The target is a MerR family transcriptional regulator from Bacteroidota.

Target sequence: MGEEKRISVEQCCAYYSIEISFMQQLDEHGLINLSHSKEKTFIDYEQLADLERYIRLHYDLEINMEGLETIKHLLQRIQNLQNEVKRLHNESHTGNS

Starting minibinder sequence: MSERVRKASQELLEEARKRGALEQIANLYSQIVELAEEEISEEIEEDIVEIFREAREVLKAAR

Modelled complex:
Amino acid sequence: MGEEKRISVEQCCAYYSIEISFMQQLDEHGLINLSHSKEKTFIDYEQLADLERYIRLHYDLEINMEGLETIKHLLQRIQNLQNEVKRLHNESHTGNS
Amino acid sequence: MSERVRKASQELLEEARKRGALEQIANLYSQIVELAEEEISEEIEEDIVEIFREAREVLKAAR
């Protein structure tokens, strides 16, 4: 018995007070992944943190989809650099301290 | 932290202050600063400077 936690796009939009078109644009640009079942569209709970970030950036700061794509790319680059620094730090650490 | 990284970070913070966006970018800023405080190569330093600059451009284009 698996626990799959999802929220429909309609419920999500009502909860965050946002337009459905915004969710659709995020999906179209690959910023979130929506799934479809029985004529309804859903987002997984694990994506809500990313969605909340995009909501704040878009609605508070008026950052458009192109800007959100850039921020996603930057966050990915930061994480990759964090992983690389961590790996190099581990290699250096074994011999020195 | 190098002077180039310090300058790029200050420019991002100034733009964020002008836009009232300090809270919205605080997490991103903190992550980049933590990277810059590590012993890093010149290549990683350039990546950090570029990340600060690209983030600043996103804020400038927002409105």
């Amino acid at each position: 018995m698996g626990e799959e936690k999802r929220i429909s796009v309609e419920q999500c939009c009502a909860y965050y007070s946002i337009e459905i078109s915004f969710m659709q644009q995020l999906d179209e640009h690959g910023l979130i992944n929506l799934s479809h079942s029985k004529e309804k569209t859903f987002i997984d709970y694990e994506q809500l943190a990313d969605l909340e970030r995009y909501i704040r950036l878009h609605y508070d700061l008026e950052i458009n989809m192109e800007g959100l794509e850039t921020i996603k790319h930057l966050l990915q680059r930061i994480q990759n650099l964090q992983n690389e620094v961590k790996r190099l730090h581990n290699e250096s650490h074994t011999g020195n301290s | 932290m190098s002077e180039r990284v310090r300058k790029a970070s200050q420019e991002l913070l100034e733009e964020a202050r002008k836009r009232g966006a300090l809270e919205q970018i605080a997490n991103l800023y903190s992550q980049i600063v933590e990277l810059a405080e590590e012993e890093i190569s010149e290549e990683i330093e350039e990546d950090i400077v570029e990340i600060f600059r690209e983030a600043r451009e996103v804020l400038k284009a927002a409105r």

Every structure and binding outcome here is a computer prediction, not a measurement.

## Candidate 1: D47E

Problem: Binder residue D47 sits in helix 3, and its contacts are unknown because the starting design cannot be reliably placed on the target. Does D47E favour or disfavour binding?

Solution: It strongly favours predicted binding, and this candidate becomes the current lead. E47 forms a salt bridge with the target's R77 and rests against L81. The charge is unchanged, so the extra methylene probably supplies the reach needed to meet the arginine.

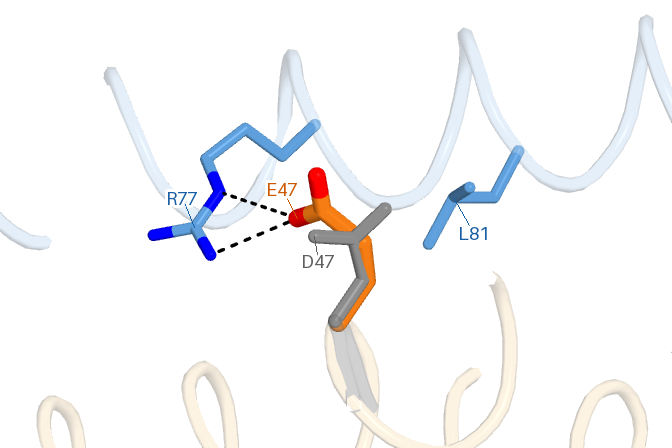
The D47E swap, with the old side chain in gray, the new one in orange and target residues R77 and L81 in blue. Throughout, dashed lines are the polar contacts of just the one model drawn; some don't hold up in repeat predictions, and the text doesn't count them.

## Candidate 2: A21I

Problem: A21, in the binder's helix 2, lies against the target's L61. Does A21I give the target a stronger partner than the current lead?

Solution: No, a far weaker one is predicted, and A21 stays. The candidate has no dependable binding arrangement. A space that suits a methyl group may be too tight for branched isoleucine.

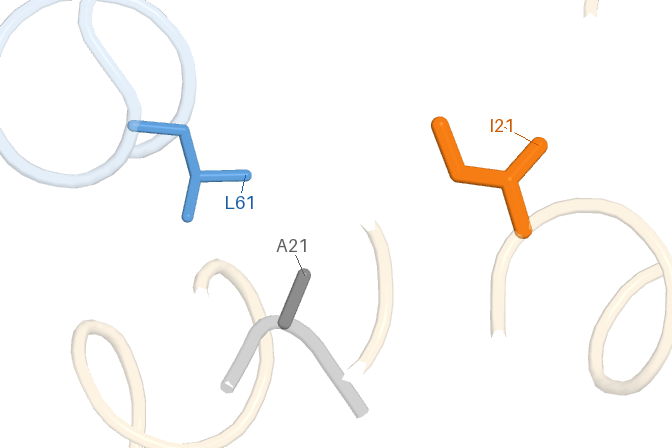
A21I laid onto the earlier design's pose, beside target residue L61.

## Candidate 3: L35D

Problem: The binder's L35, in helix 2, nestles against target residues L81, Q82 and V85. What is the net effect of L35D on binding?

Solution: A large predicted loss, so L35 is kept. No convincing complex emerges. Aspartate would bring a charge to a mostly hydrophobic patch, probably shedding water with little in return.

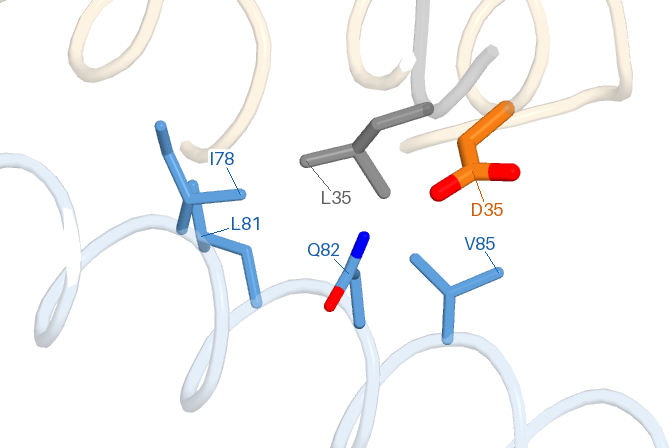
L35D overlaid on the earlier design's pose, with target residues I78, L81, Q82 and V85.

## Candidate 4: Q24E

Problem: Q24, in binder helix 2, hydrogen-bonds to the target's D60 and contacts L61. Is Q24E an improvement over the current lead?

Solution: No, it is predicted to be a long step backward, and Q24 remains. E24 contacts the target's L57 in place of both former partners. Elsewhere, binder Q31 gains contact with target I78, while binder L28 leaves target L75. Glutamate lacks the amide's hydrogen-bond donor, and its charge probably repels D60.

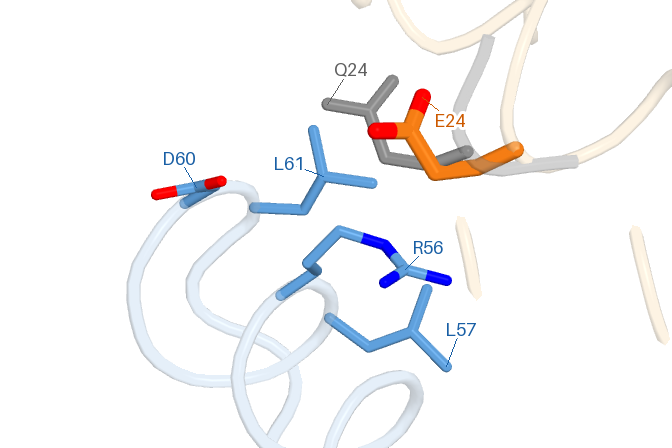
Q24E with target residues R56, L57, D60 and L61.

## Candidate 5: I51Q

Problem: The binder's I51, in helix 3, fits against target residues L74, R77 and I78. Does I51Q leave the target bound more firmly?

Solution: No, far less firmly in the prediction, and the swap is dropped. The binder no longer finds a well-defined position. A polar amide is probably a poor substitute for isoleucine against this stretch of hydrocarbon.

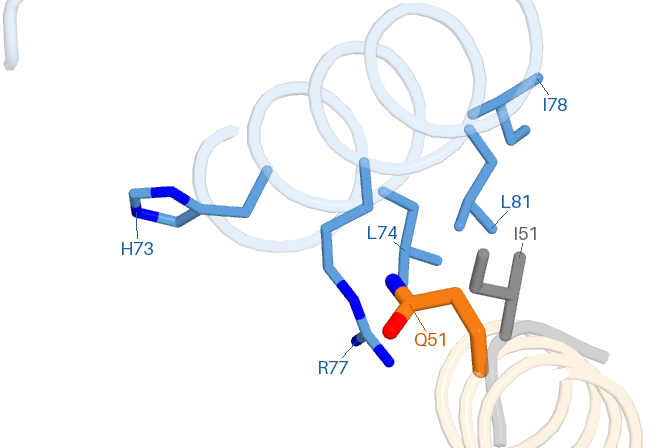
I51Q laid onto the earlier design's pose, with target residues H73, L74, R77, I78 and L81.

## Candidate 6: N27D

Problem: N27, in binder helix 2, only grazes the target's R53. With N27D, would the binder hold on more firmly?

Solution: Yes, a firmer hold is predicted, and N27D joins D47E in the current lead. D27 makes a salt bridge with R53. Aspartate is about the size of asparagine, so the gain likely comes from setting a negative charge beside a positive one.

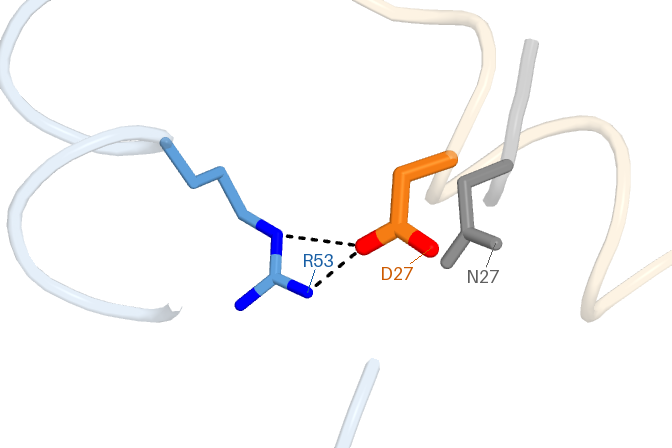
N27D beside target residue R53.

## Candidate 7: Q31W

Problem: The binder's Q31, in helix 2, lightly brushes target residues L75, I78 and Q82. Does Q31W favour or disfavour binding?

Solution: It is predicted to do neither, so Q31 stays. W31 spreads across the target's L75, I78, Q79 and Q82 and hydrogen-bonds to Q82. These contacts do not explain the flat result: a fuller-looking interface need not be a better one.

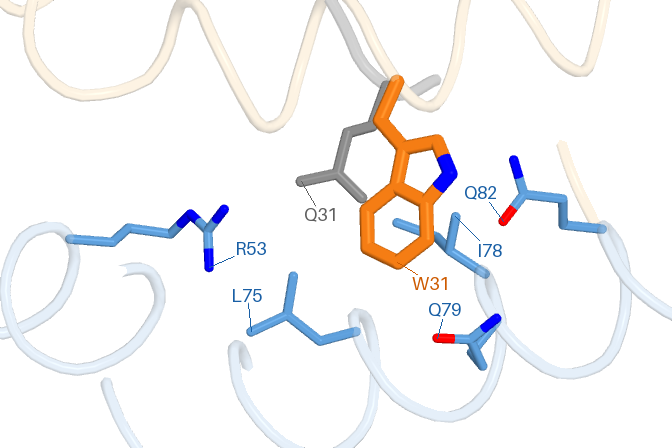
Q31W with target residues R53, L75, I78, Q79 and Q82.

## Candidate 8: A62L

Problem: A62, in the loop at the binder's C-terminus, touches the target's I63. Does A62L make the binder a stronger partner?

Solution: No, a roughly equivalent one is predicted, and A62 is retained. L62 reaches the target's L61 as well as I63. Chain ends are often mobile, which may limit the value of extra packing there.

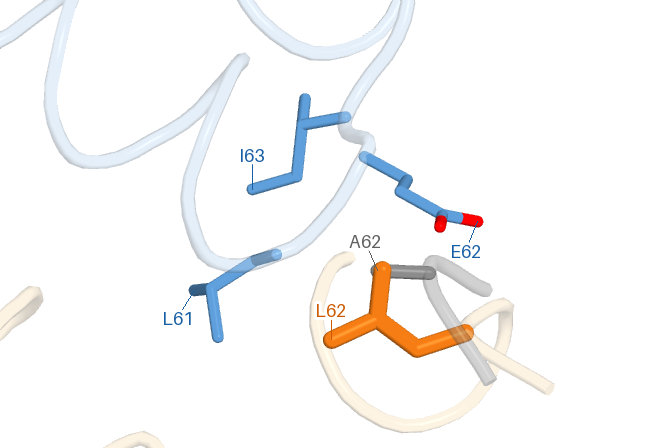
A62L with target residues L61, E62 and I63.

## Candidate 9: Q24A

Problem: In the current lead, Q24 of helix 2 lies against the target's R56, D60 and L61 and hydrogen-bonds to D60. What is the net effect of Q24A?

Solution: A net loss in predicted binding, so the lead is unchanged. A24 touches only R56, although binder I44 picks up target V85 and binder A62 picks up target L61. Those additions apparently cannot replace glutamine's hydrogen bond and reach.

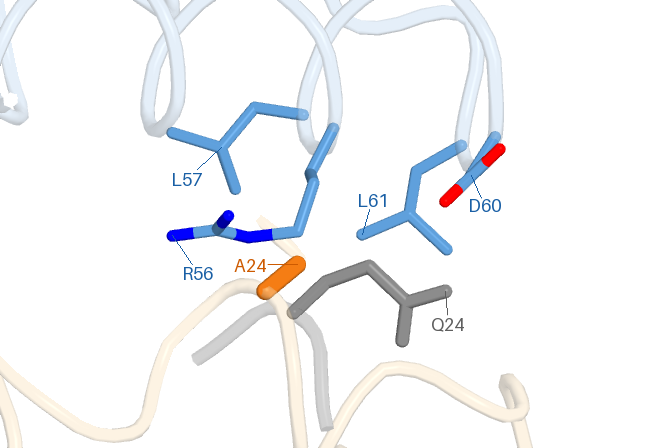
Q24A with target residues R56, L57, D60 and L61.

## Candidate 10: I32L

Problem: I32, in binder helix 2, leans on the target's I78. Is I32L an improvement over the current lead?

Solution: Yes, it is a predicted improvement, carried forward with D47E and N27D. L32 meets the same I78, so the contacts alone do not account for the gain. Leucine branches farther from the backbone and generally suits helices better, which may improve the fit or steady helix 2.

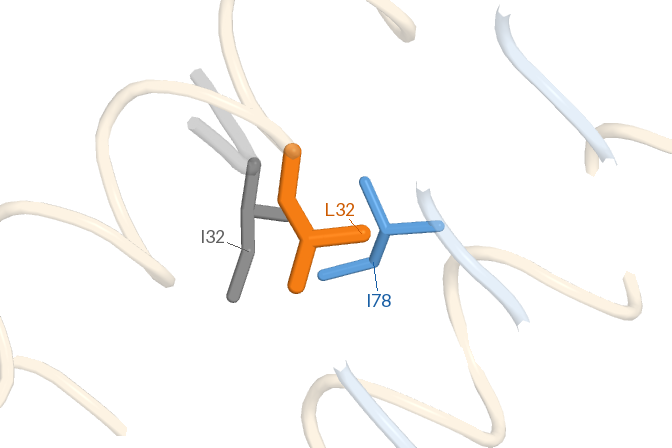
I32L beside target residue I78.

## Candidate 11: Q24A alongside L32

Problem: With L32 in place, the binder's Q24 contacts target residues R56, L57 and L61 and hydrogen-bonds to D60. Does Q24A leave the target bound more firmly in this setting?

Solution: No, less firmly according to the prediction, and Q24 is kept. A24 retains R56 and L57 but loses L61 and the bond to D60, while binder I40 gains contact with target V85. A loss in both backgrounds supports the idea that the amide's interaction with D60 matters.

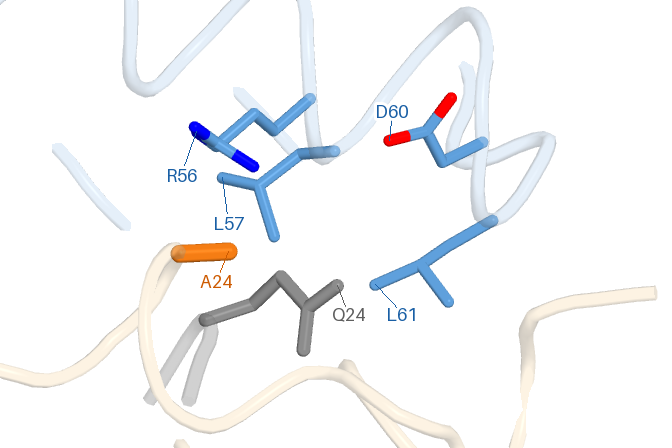
Q24A in the L32 background, with target residues R56, L57, D60 and L61.

## Candidate 12: L35A

Problem: L35, in binder helix 2, still covers the target's L81, Q82 and V85. With L35A, would the binder hold the target more firmly?

Solution: No, the modelled hold is much weaker, and L35 remains. A35 makes only glancing contact with Q82 and V85. Alanine adds no charge, so its result and aspartate's together suggest that this patch needs leucine's hydrophobic bulk.

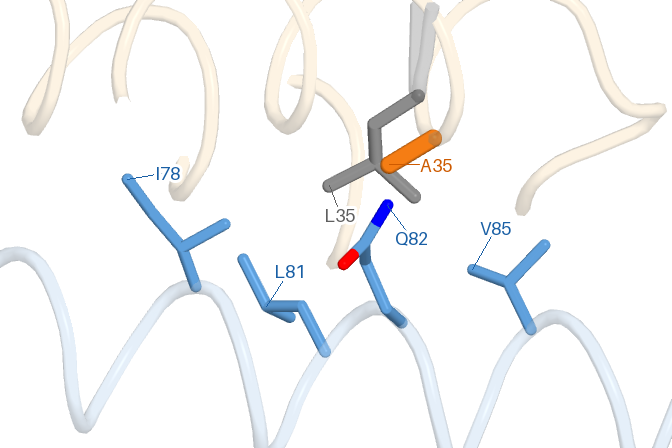
L35A with target residues I78, L81, Q82 and V85.

## Candidate 13: E47F

Problem: The binder's E47, in helix 3, pairs its charge with the target's R77 and touches L81. Does E47F favour or disfavour binding?

Solution: It heavily disfavours predicted binding, so E47 stays. F47 still touches L81, but the salt bridge is gone and binder I44 loses its own contact with L81. Since both aspartate and phenylalanine fare far worse than glutamate, this position seems to need charge and length together.

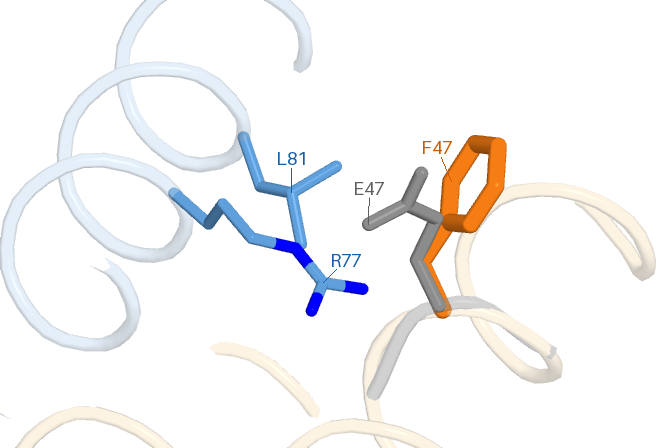
E47F with target residues R77 and L81.

## Candidate 14: D27E

Problem: D27, in binder helix 2, forms a salt bridge with the target's R53. Does D27E give the target a stronger partner?

Solution: No, a comparable one is expected, and D27 is kept. E27 preserves the bridge, while binder A62 loses contact with target I63. Unlike position 47, this site appears to accept either length of acid, perhaps because R53 can adjust.

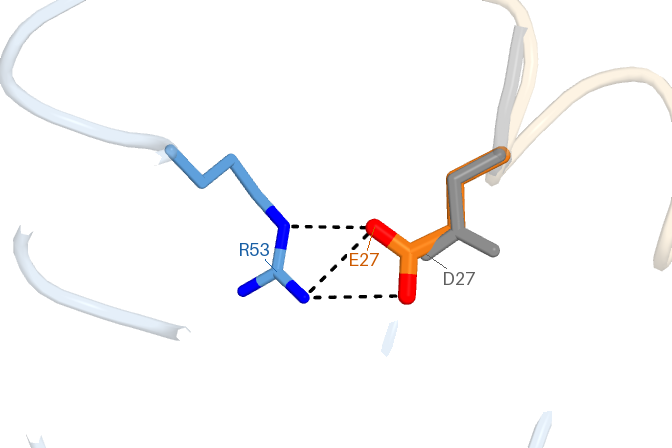
D27E beside target residue R53.

## Candidate 15: G20E

Problem: G20, in the binder loop leading into helix 2, makes faint contact with the target's L61. What net effect does G20E have on binding?

Solution: A large computed loss, so G20 remains. The candidate cannot be placed on the target with confidence. So slight an original contact hardly explains this; the turn may rely on backbone angles that glycine adopts far more easily than other residues.

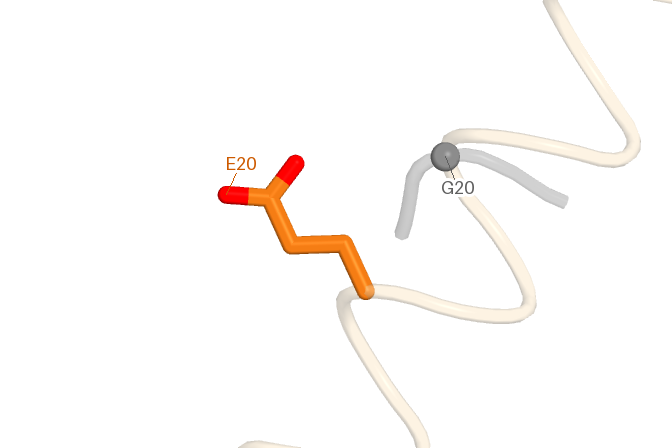
G20E laid onto the earlier design's pose, with no target residue close enough to be drawn.

## Candidate 16: V58Q

Problem: V58, in binder helix 3, sits among target residues I63, G67, T70 and I71. Is V58Q an improvement over the current lead?

Solution: No, it is a predicted step backward, and the swap is left behind. Q58 keeps T70 and I71 but loses I63 and G67. Compact, nonpolar valine probably fits the surface around the glycine better than a long polar side chain does.

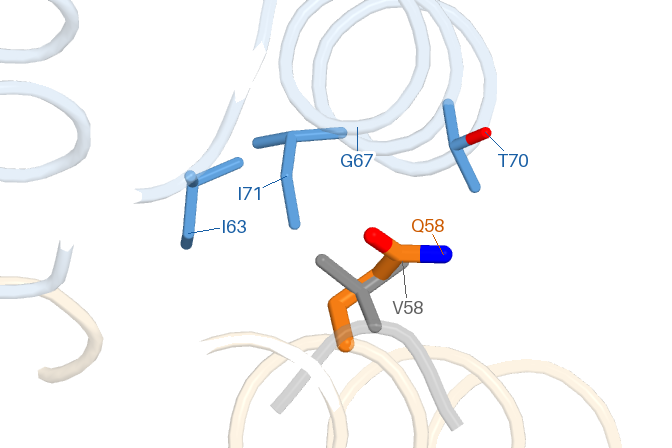
V58Q with target residues I63, G67, T70 and I71.

## What this target wants

The best design overall is candidate 10, which combines D47E, N27D and I32L. It has a confidently modelled interface and is predicted to bind far better than the start.

Final sequence: MSERVRKASQELLEEARKRGALEQIADLYSQLVELAEEEISEEIEEEIVEIFREAREVLKAAR

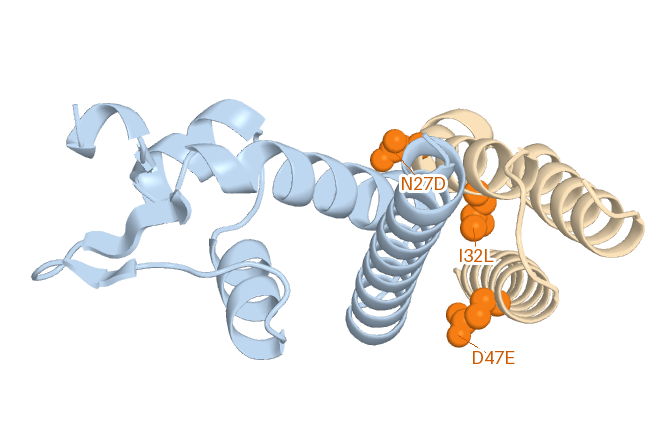
The whole final complex, with the target in pale blue, the binder in pale orange and the side chains that differ from the start as orange spheres.

The predictions favour a hydrophobic face built from binder helices 2 and 3. Binder residues L28, L32 and I51 gather around the target's I78, binder L35 and I44 cover target L81 and V85, and binder V58 fits beside target G67 and I71. Among the side chains compared, leucine is preferred at binder positions 32 and 35, isoleucine at 51 and valine at 58.

Around that face, they favour acids opposite the target's arginines. Binder position 47 calls for glutamate to reach R77, whereas position 27 takes either acid opposite R53. Binder E50 and E54 also pair with target R77, and binder E23 with target R56, though no swap tests them. Opposite the target's D60, glutamine at binder position 24 does better than alanine and far better than glutamate.

The predictions argue against putting polar groups at binder positions 35, 51 and 58, shrinking L35, or enlarging G20 and A21. Extra bulk at binder positions 31 and 62 adds contacts without a predicted gain, so matching shape and charge appears to matter more than simply touching more of the target.